The starting design was a 94-residue helical minibinder that laid its second helix across the target, a nuclear transport factor 2 family protein from Gammaproteobacteria.

Target sequence: MSDEAKIRKIMELYTIGTYEGDANKLHQSFHPKAVMNGYLMGELMIATPDPFIEEMCKAPIKNATTDYKGEITYIDIAGKVATVILKEIGFPGGLSFTNYFHLIDDGSGWKIISKAFNSTP

Starting binder: SREEEILRALERFIDKATNPRAREELAAFEWLVQMVFRAKRRSGGSSRARRENLAELIRRNGAEAAERLREVFSDEERRAFRRLLADVAEEVMR

Binder Trp31 sat among target Met56, Ala59, Ile61, Phe91, Pro92 and Leu95, while binder Arg38 and Arg41 formed salt bridges with target Glu55. The following loop and third helix met the target around Met41 and Glu43.

All structures and outcomes here were computed predictions, not laboratory measurements. Each mutant of the binder was built on, and compared with, the best design so far, called the reference.

The first mutant was p.Gln34Trp + p.Arg42Asp. Gln34 had grazed target Glu55, Lys58 and Ala59, and Arg42 had rested on target Met45. This was predicted to be a far worse binder than the reference. It could not be placed reliably on the target, and neither substitution could be singled out.

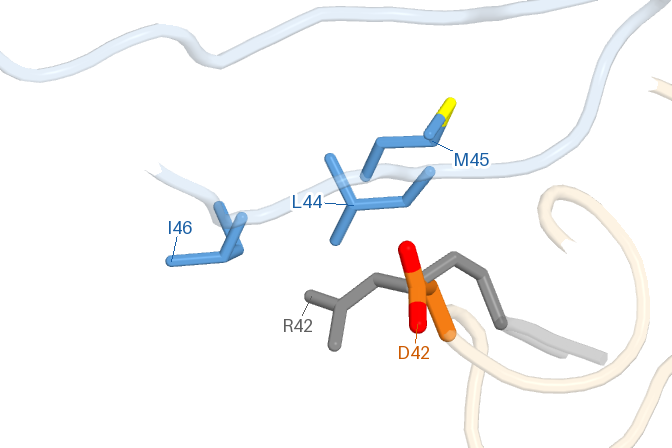
Binder p.Arg42Asp, old side chain gray and new orange, with target Leu44, Met45 and Ile46 in blue. Each close-up shows one of several predicted models, with close polar atoms joined by dashes; some don't hold up in repeat predictions, and the text doesn't count them.

The substitution p.Trp31Tyr replaced the ring that occupied the target's hydrophobic patch and hydrogen-bonded to its Ala59 backbone. The computed binding verdict was strongly unfavorable. No dependable binding mode emerged, perhaps because tyrosine covered too little of the patch.

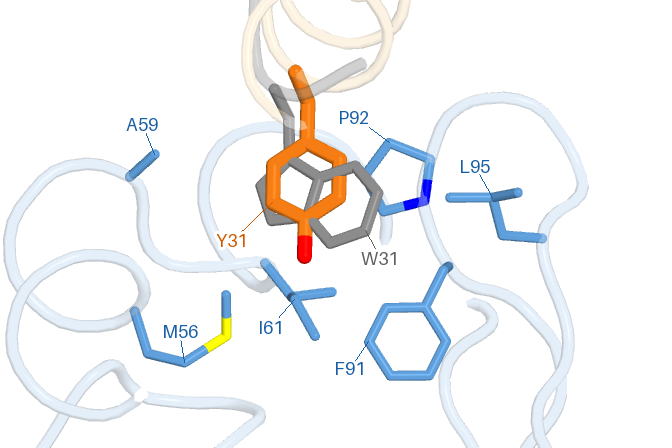
Binder p.Trp31Tyr among target Met56, Ile61, Phe91 and Pro92.

In p.Ala28Glu + p.Ala39Leu, the first alanine had touched target Pro92, the second target Leu40 and Glu43. With this pair included, the binder was expected to underperform the reference. Its placement was uncertain; either larger side chain might have crowded a close fit.

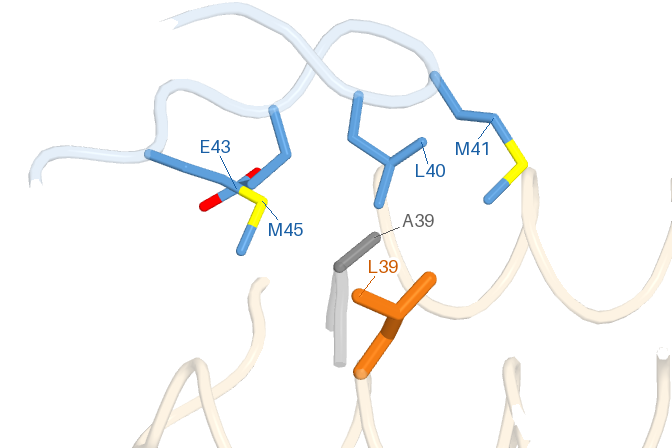
Binder p.Ala39Leu with target Leu40, Met41, Glu43 and Met45.

Next, p.Arg42Glu reversed the charge of the residue lying on target Met45. Benchmarked against the reference, it ranked higher for predicted binding and was carried forward. Glu42 kept that contact, while binder Arg38 lost target Leu40. The contacts did not explain the gain, though reduced repulsion among the helix's arginines was a possibility.

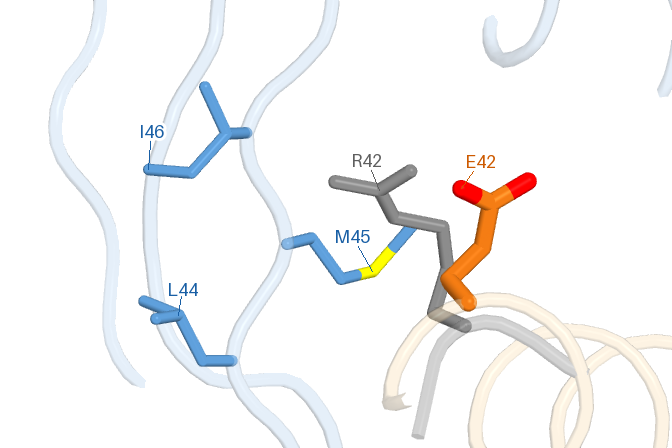
Binder p.Arg42Glu beside target Leu44, Met45 and Ile46.

In p.Glu24Lys + p.Gln34Arg, Glu24 had skimmed target Asn63 and Ala64, and Gln34 had leaned on target Glu55, hydrogen-bonding to its backbone. Modelled affinity improved, making this the reference. Lys24 met target Ala64 and Thr65. Arg34 formed a salt bridge with target Glu55 despite the target's positive Lys58 nearby, while binder Arg38 left Glu55 and gained target Phe52. This exchange of partners may have helped, but neither substitution was tested alone.

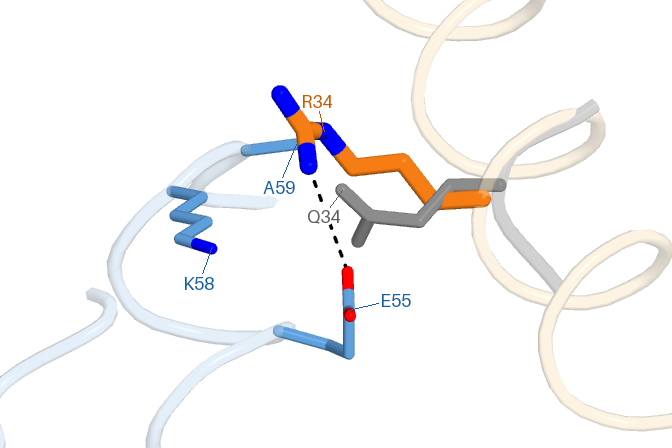
Binder p.Gln34Arg with target Glu55, Lys58 and Ala59.

Then came p.Arg38Leu + p.Ser46Ala. Arg38 had lain against target Met45 and Phe52, and Ser46 had hydrogen-bonded to target Glu43. The mutant was predicted to be a better binder and became the reference. Leu38 nestled among target Leu40, Met45, Pro51, Phe52 and Glu55, whereas Ala46 gave up the hydrogen bond. Leucine plausibly suited this mostly nonpolar surface better than arginine, although the gain belonged to the pair.

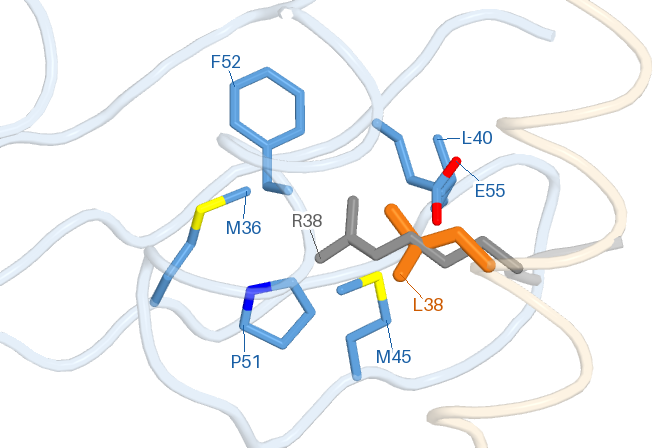
Binder p.Arg38Leu among target Leu40, Met45, Pro51, Phe52 and Glu55.

With p.Ala28Gly, the methyl group touching target Pro92 was removed. The predicted effect on binding was neutral, so the reference stood. Gly28 only brushed target Ala64 and Pro92, suggesting that the methyl had contributed little.

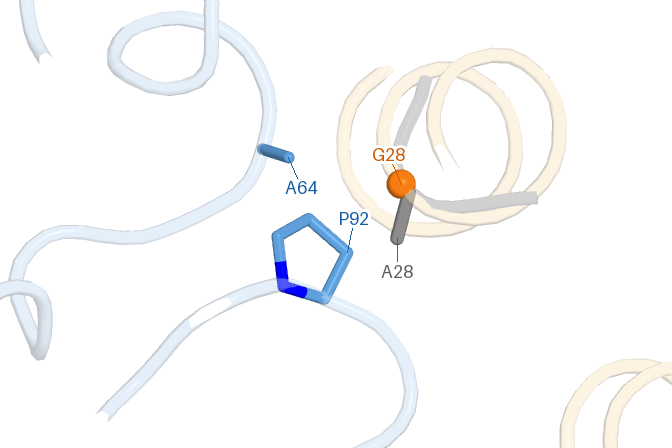
Binder p.Ala28Gly near target Ala64 and Pro92.

The substitution p.Ile58Leu altered a third-helix residue with no lasting target contact. Carrying it, the binder was expected to track the reference closely, and it was not kept. Leu58 also stayed off the target, while binder Arg50 traded its salt bridge with target Glu43 for a hydrogen bond to the target's Gly42 backbone.

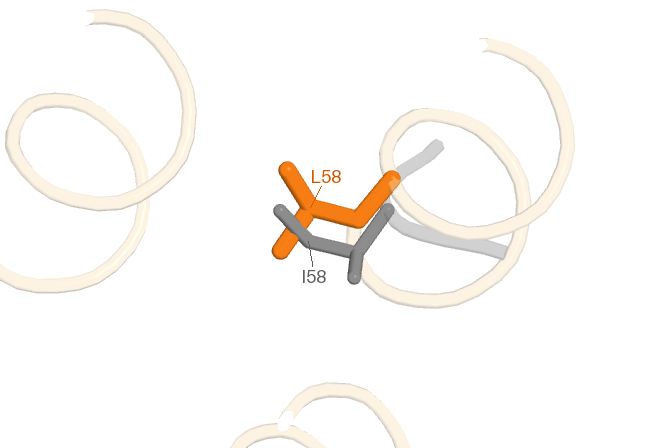
Binder p.Ile58Leu, with no target residue close enough to draw.

In p.Glu5Arg + p.Ala27His, Glu5 on the first helix had no regular target partner, and Ala27 had touched target Asn63 and Ala64. The mutant ranked about level with the reference for computed binding and was set aside. Arg5 remained uninvolved and His27 kept the same partners, so there seemed to be room for a ring but little reward.

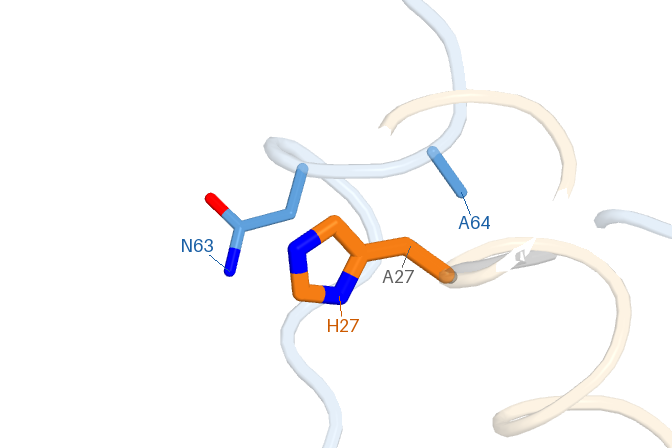
Binder p.Ala27His beside target Asn63 and Ala64.

The loop substitution p.Thr18Glu changed another residue without a persistent target contact. In silico, affinity was on par with the reference, which was retained. Glu18 found no partner on the target either, probably explaining the indifference.

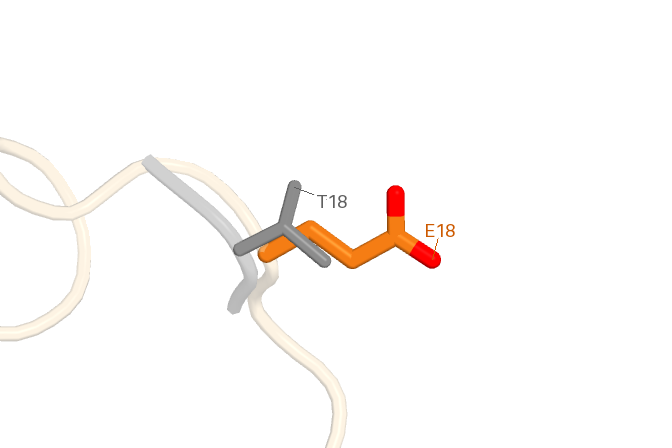
Binder p.Thr18Glu, with no target residue in drawing range.

For p.Glu30Lys + p.Arg41Leu, the old contacts were Glu30 against target Ala59 and the salt bridge from Arg41 to target Glu55. The modelled binding verdict was heavily unfavorable. Lys30 added a hydrogen bond to the backbone of target Lys58, but Leu41 disengaged, and binder Leu38 and Glu42 both lost target Pro51. The missing salt bridge was a likely cause, though the charge reversal at position 30 could have contributed.

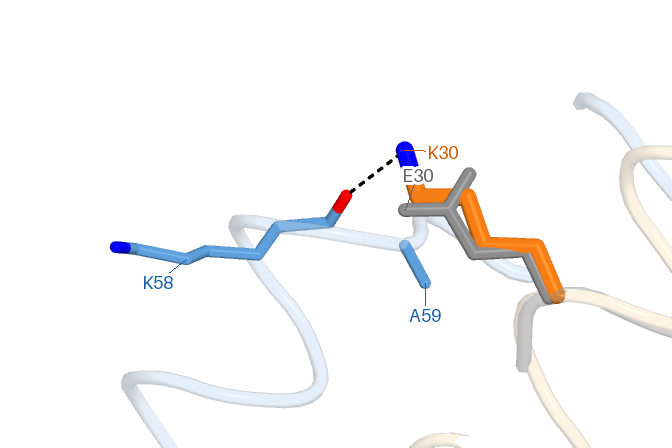
Binder p.Glu30Lys with target Lys58 and Ala59.

In p.Leu32Tyr + p.Ser43Gly, Leu32 had just reached target Met41, Gly93 and Leu95, and Ser43 had rested on target Glu43. With both substitutions, the binder was predicted to roughly match the reference, and neither was adopted. Tyr32 settled against target Met41 and Gly93, while Gly43 made only glancing contact. Gains and losses may have cancelled.

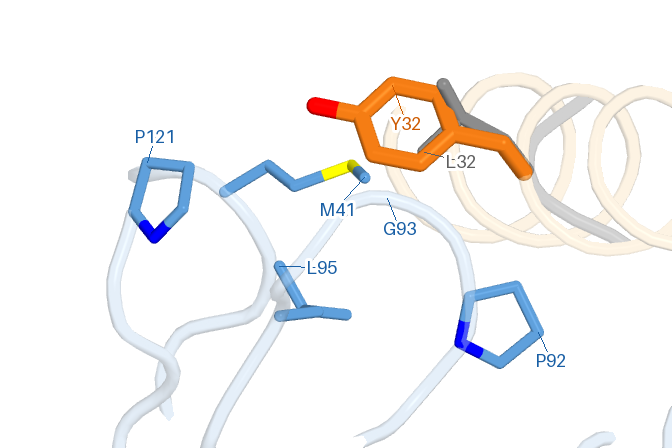
Binder p.Leu32Tyr near target Met41, Pro92, Gly93 and Leu95.

The mutant p.Lys24Phe + p.Trp31Tyr replaced a lysine that by now only skirted target residues 63 to 66, along with the tryptophan in the hydrophobic patch. It ranked below the reference for predicted binding. Phe24 lay against target Asn63, Ala64 and Thr65, but Tyr31 failed to reach target Met56 and Leu95. Together with the earlier single substitution, this suggested that the patch needed the larger ring.

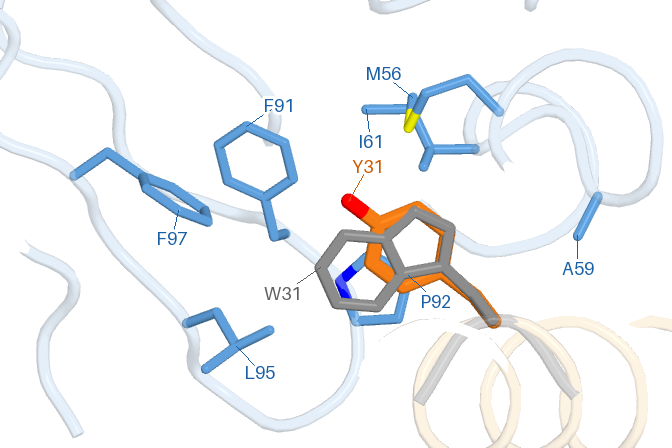
Binder p.Trp31Tyr with target Met56, Ile61, Phe91, Pro92 and Leu95.

In p.Lys24Tyr + p.Leu54Phe, the same loosely engaged lysine changed alongside Leu54, which had contacted target Met41 and Glu43. Computed affinity declined relative to the reference. Tyr24 hydrogen-bonded to the backbone of target Thr65 and Thr66, and Phe54 kept leucine's partners, but binder Leu57 lost target Met41. Phenylalanine may have disturbed the third helix's fit; in any case, added hydrogen bonds did not guarantee a gain.

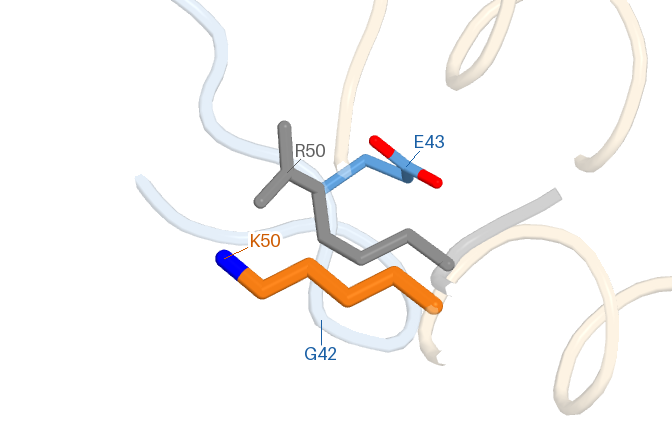
Binder p.Lys24Tyr beside target Asn63, Ala64, Thr65 and Thr66.

Next was p.Arg34Trp + p.Glu42Arg. Arg34 had paired with target Glu55 beside Lys58, and Glu42 had touched target Met45 and Pro51. This was modelled as a much poorer binder than the reference. Trp34 covered target Glu55, Lys58 and Ala59 without a salt bridge, and Arg42 kept only target Met45. Both plausibly hurt, since one removed a charge pair and the other undid an earlier gain.

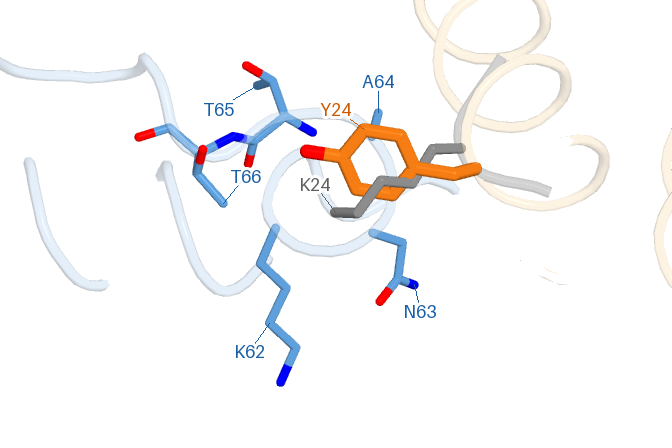
Binder p.Arg34Trp with target Glu55, Lys58 and Ala59.

On its own, p.Arg34Glu reversed the charge facing target Glu55 and Lys58. The predicted effect on binding was sharply unfavorable. Glu34 touched target Lys58 and Ala59 but put a negative charge near target Glu55. Complementing that glutamate apparently mattered more than complementing the lysine.

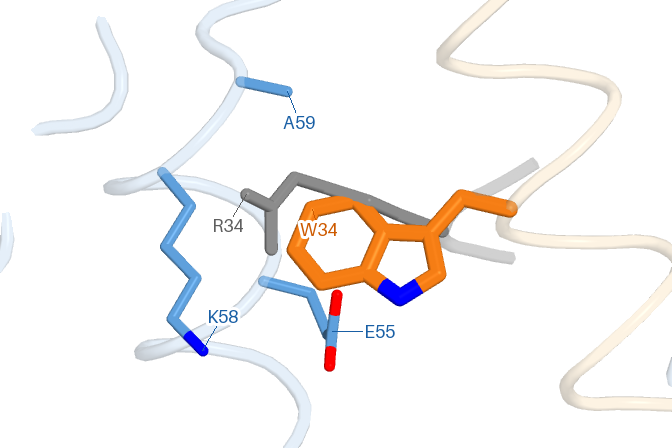
Binder p.Arg34Glu with target Glu55, Lys58 and Ala59.

In p.Glu42Phe + p.Arg51Ile, Glu42 had sat on target Met45 and Pro51, while Arg51 had grazed target Glu43. With this pair, the binder was expected to perform much like the reference, which stayed in place. Phe42 added target Ala47, Ile51 made no lasting contact, and binder Leu38 lost target Pro51 and Glu55. A negative charge at position 42 therefore seemed dispensable.

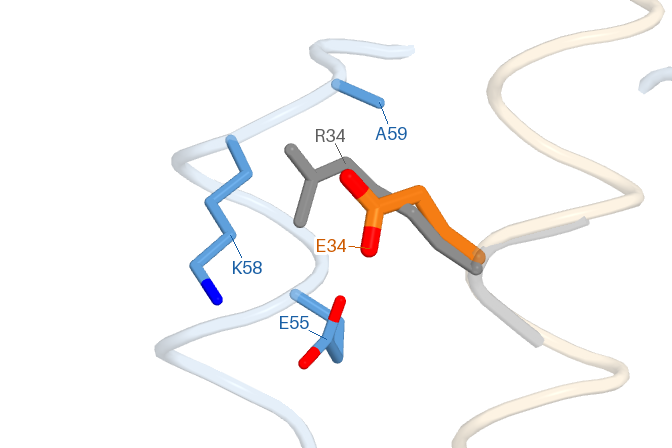
Binder p.Glu42Phe near target Met45, Ala47 and Pro51.

The best design overall was p.Glu24Lys + p.Gln34Arg + p.Arg38Leu + p.Arg42Glu + p.Ser46Ala. It was predicted to bind far better than the start, with a confidently modelled interface.

Final binder: SREEEILRALERFIDKATNPRARKELAAFEWLVRMVFLAKRESGGASRARRENLAELIRRNGAEAAERLREVFSDEERRAFRRLLADVAEEVMR

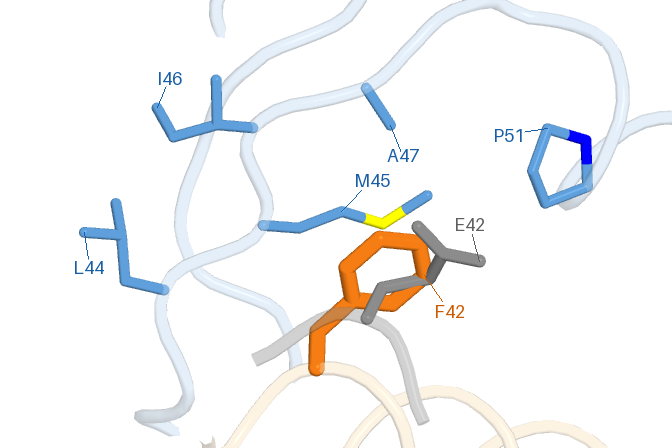
The whole final complex, target pale blue and binder pale orange, with side chains that differ from the start as orange spheres.



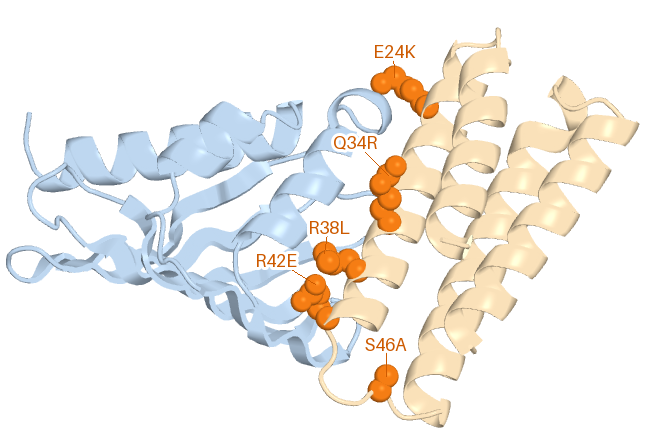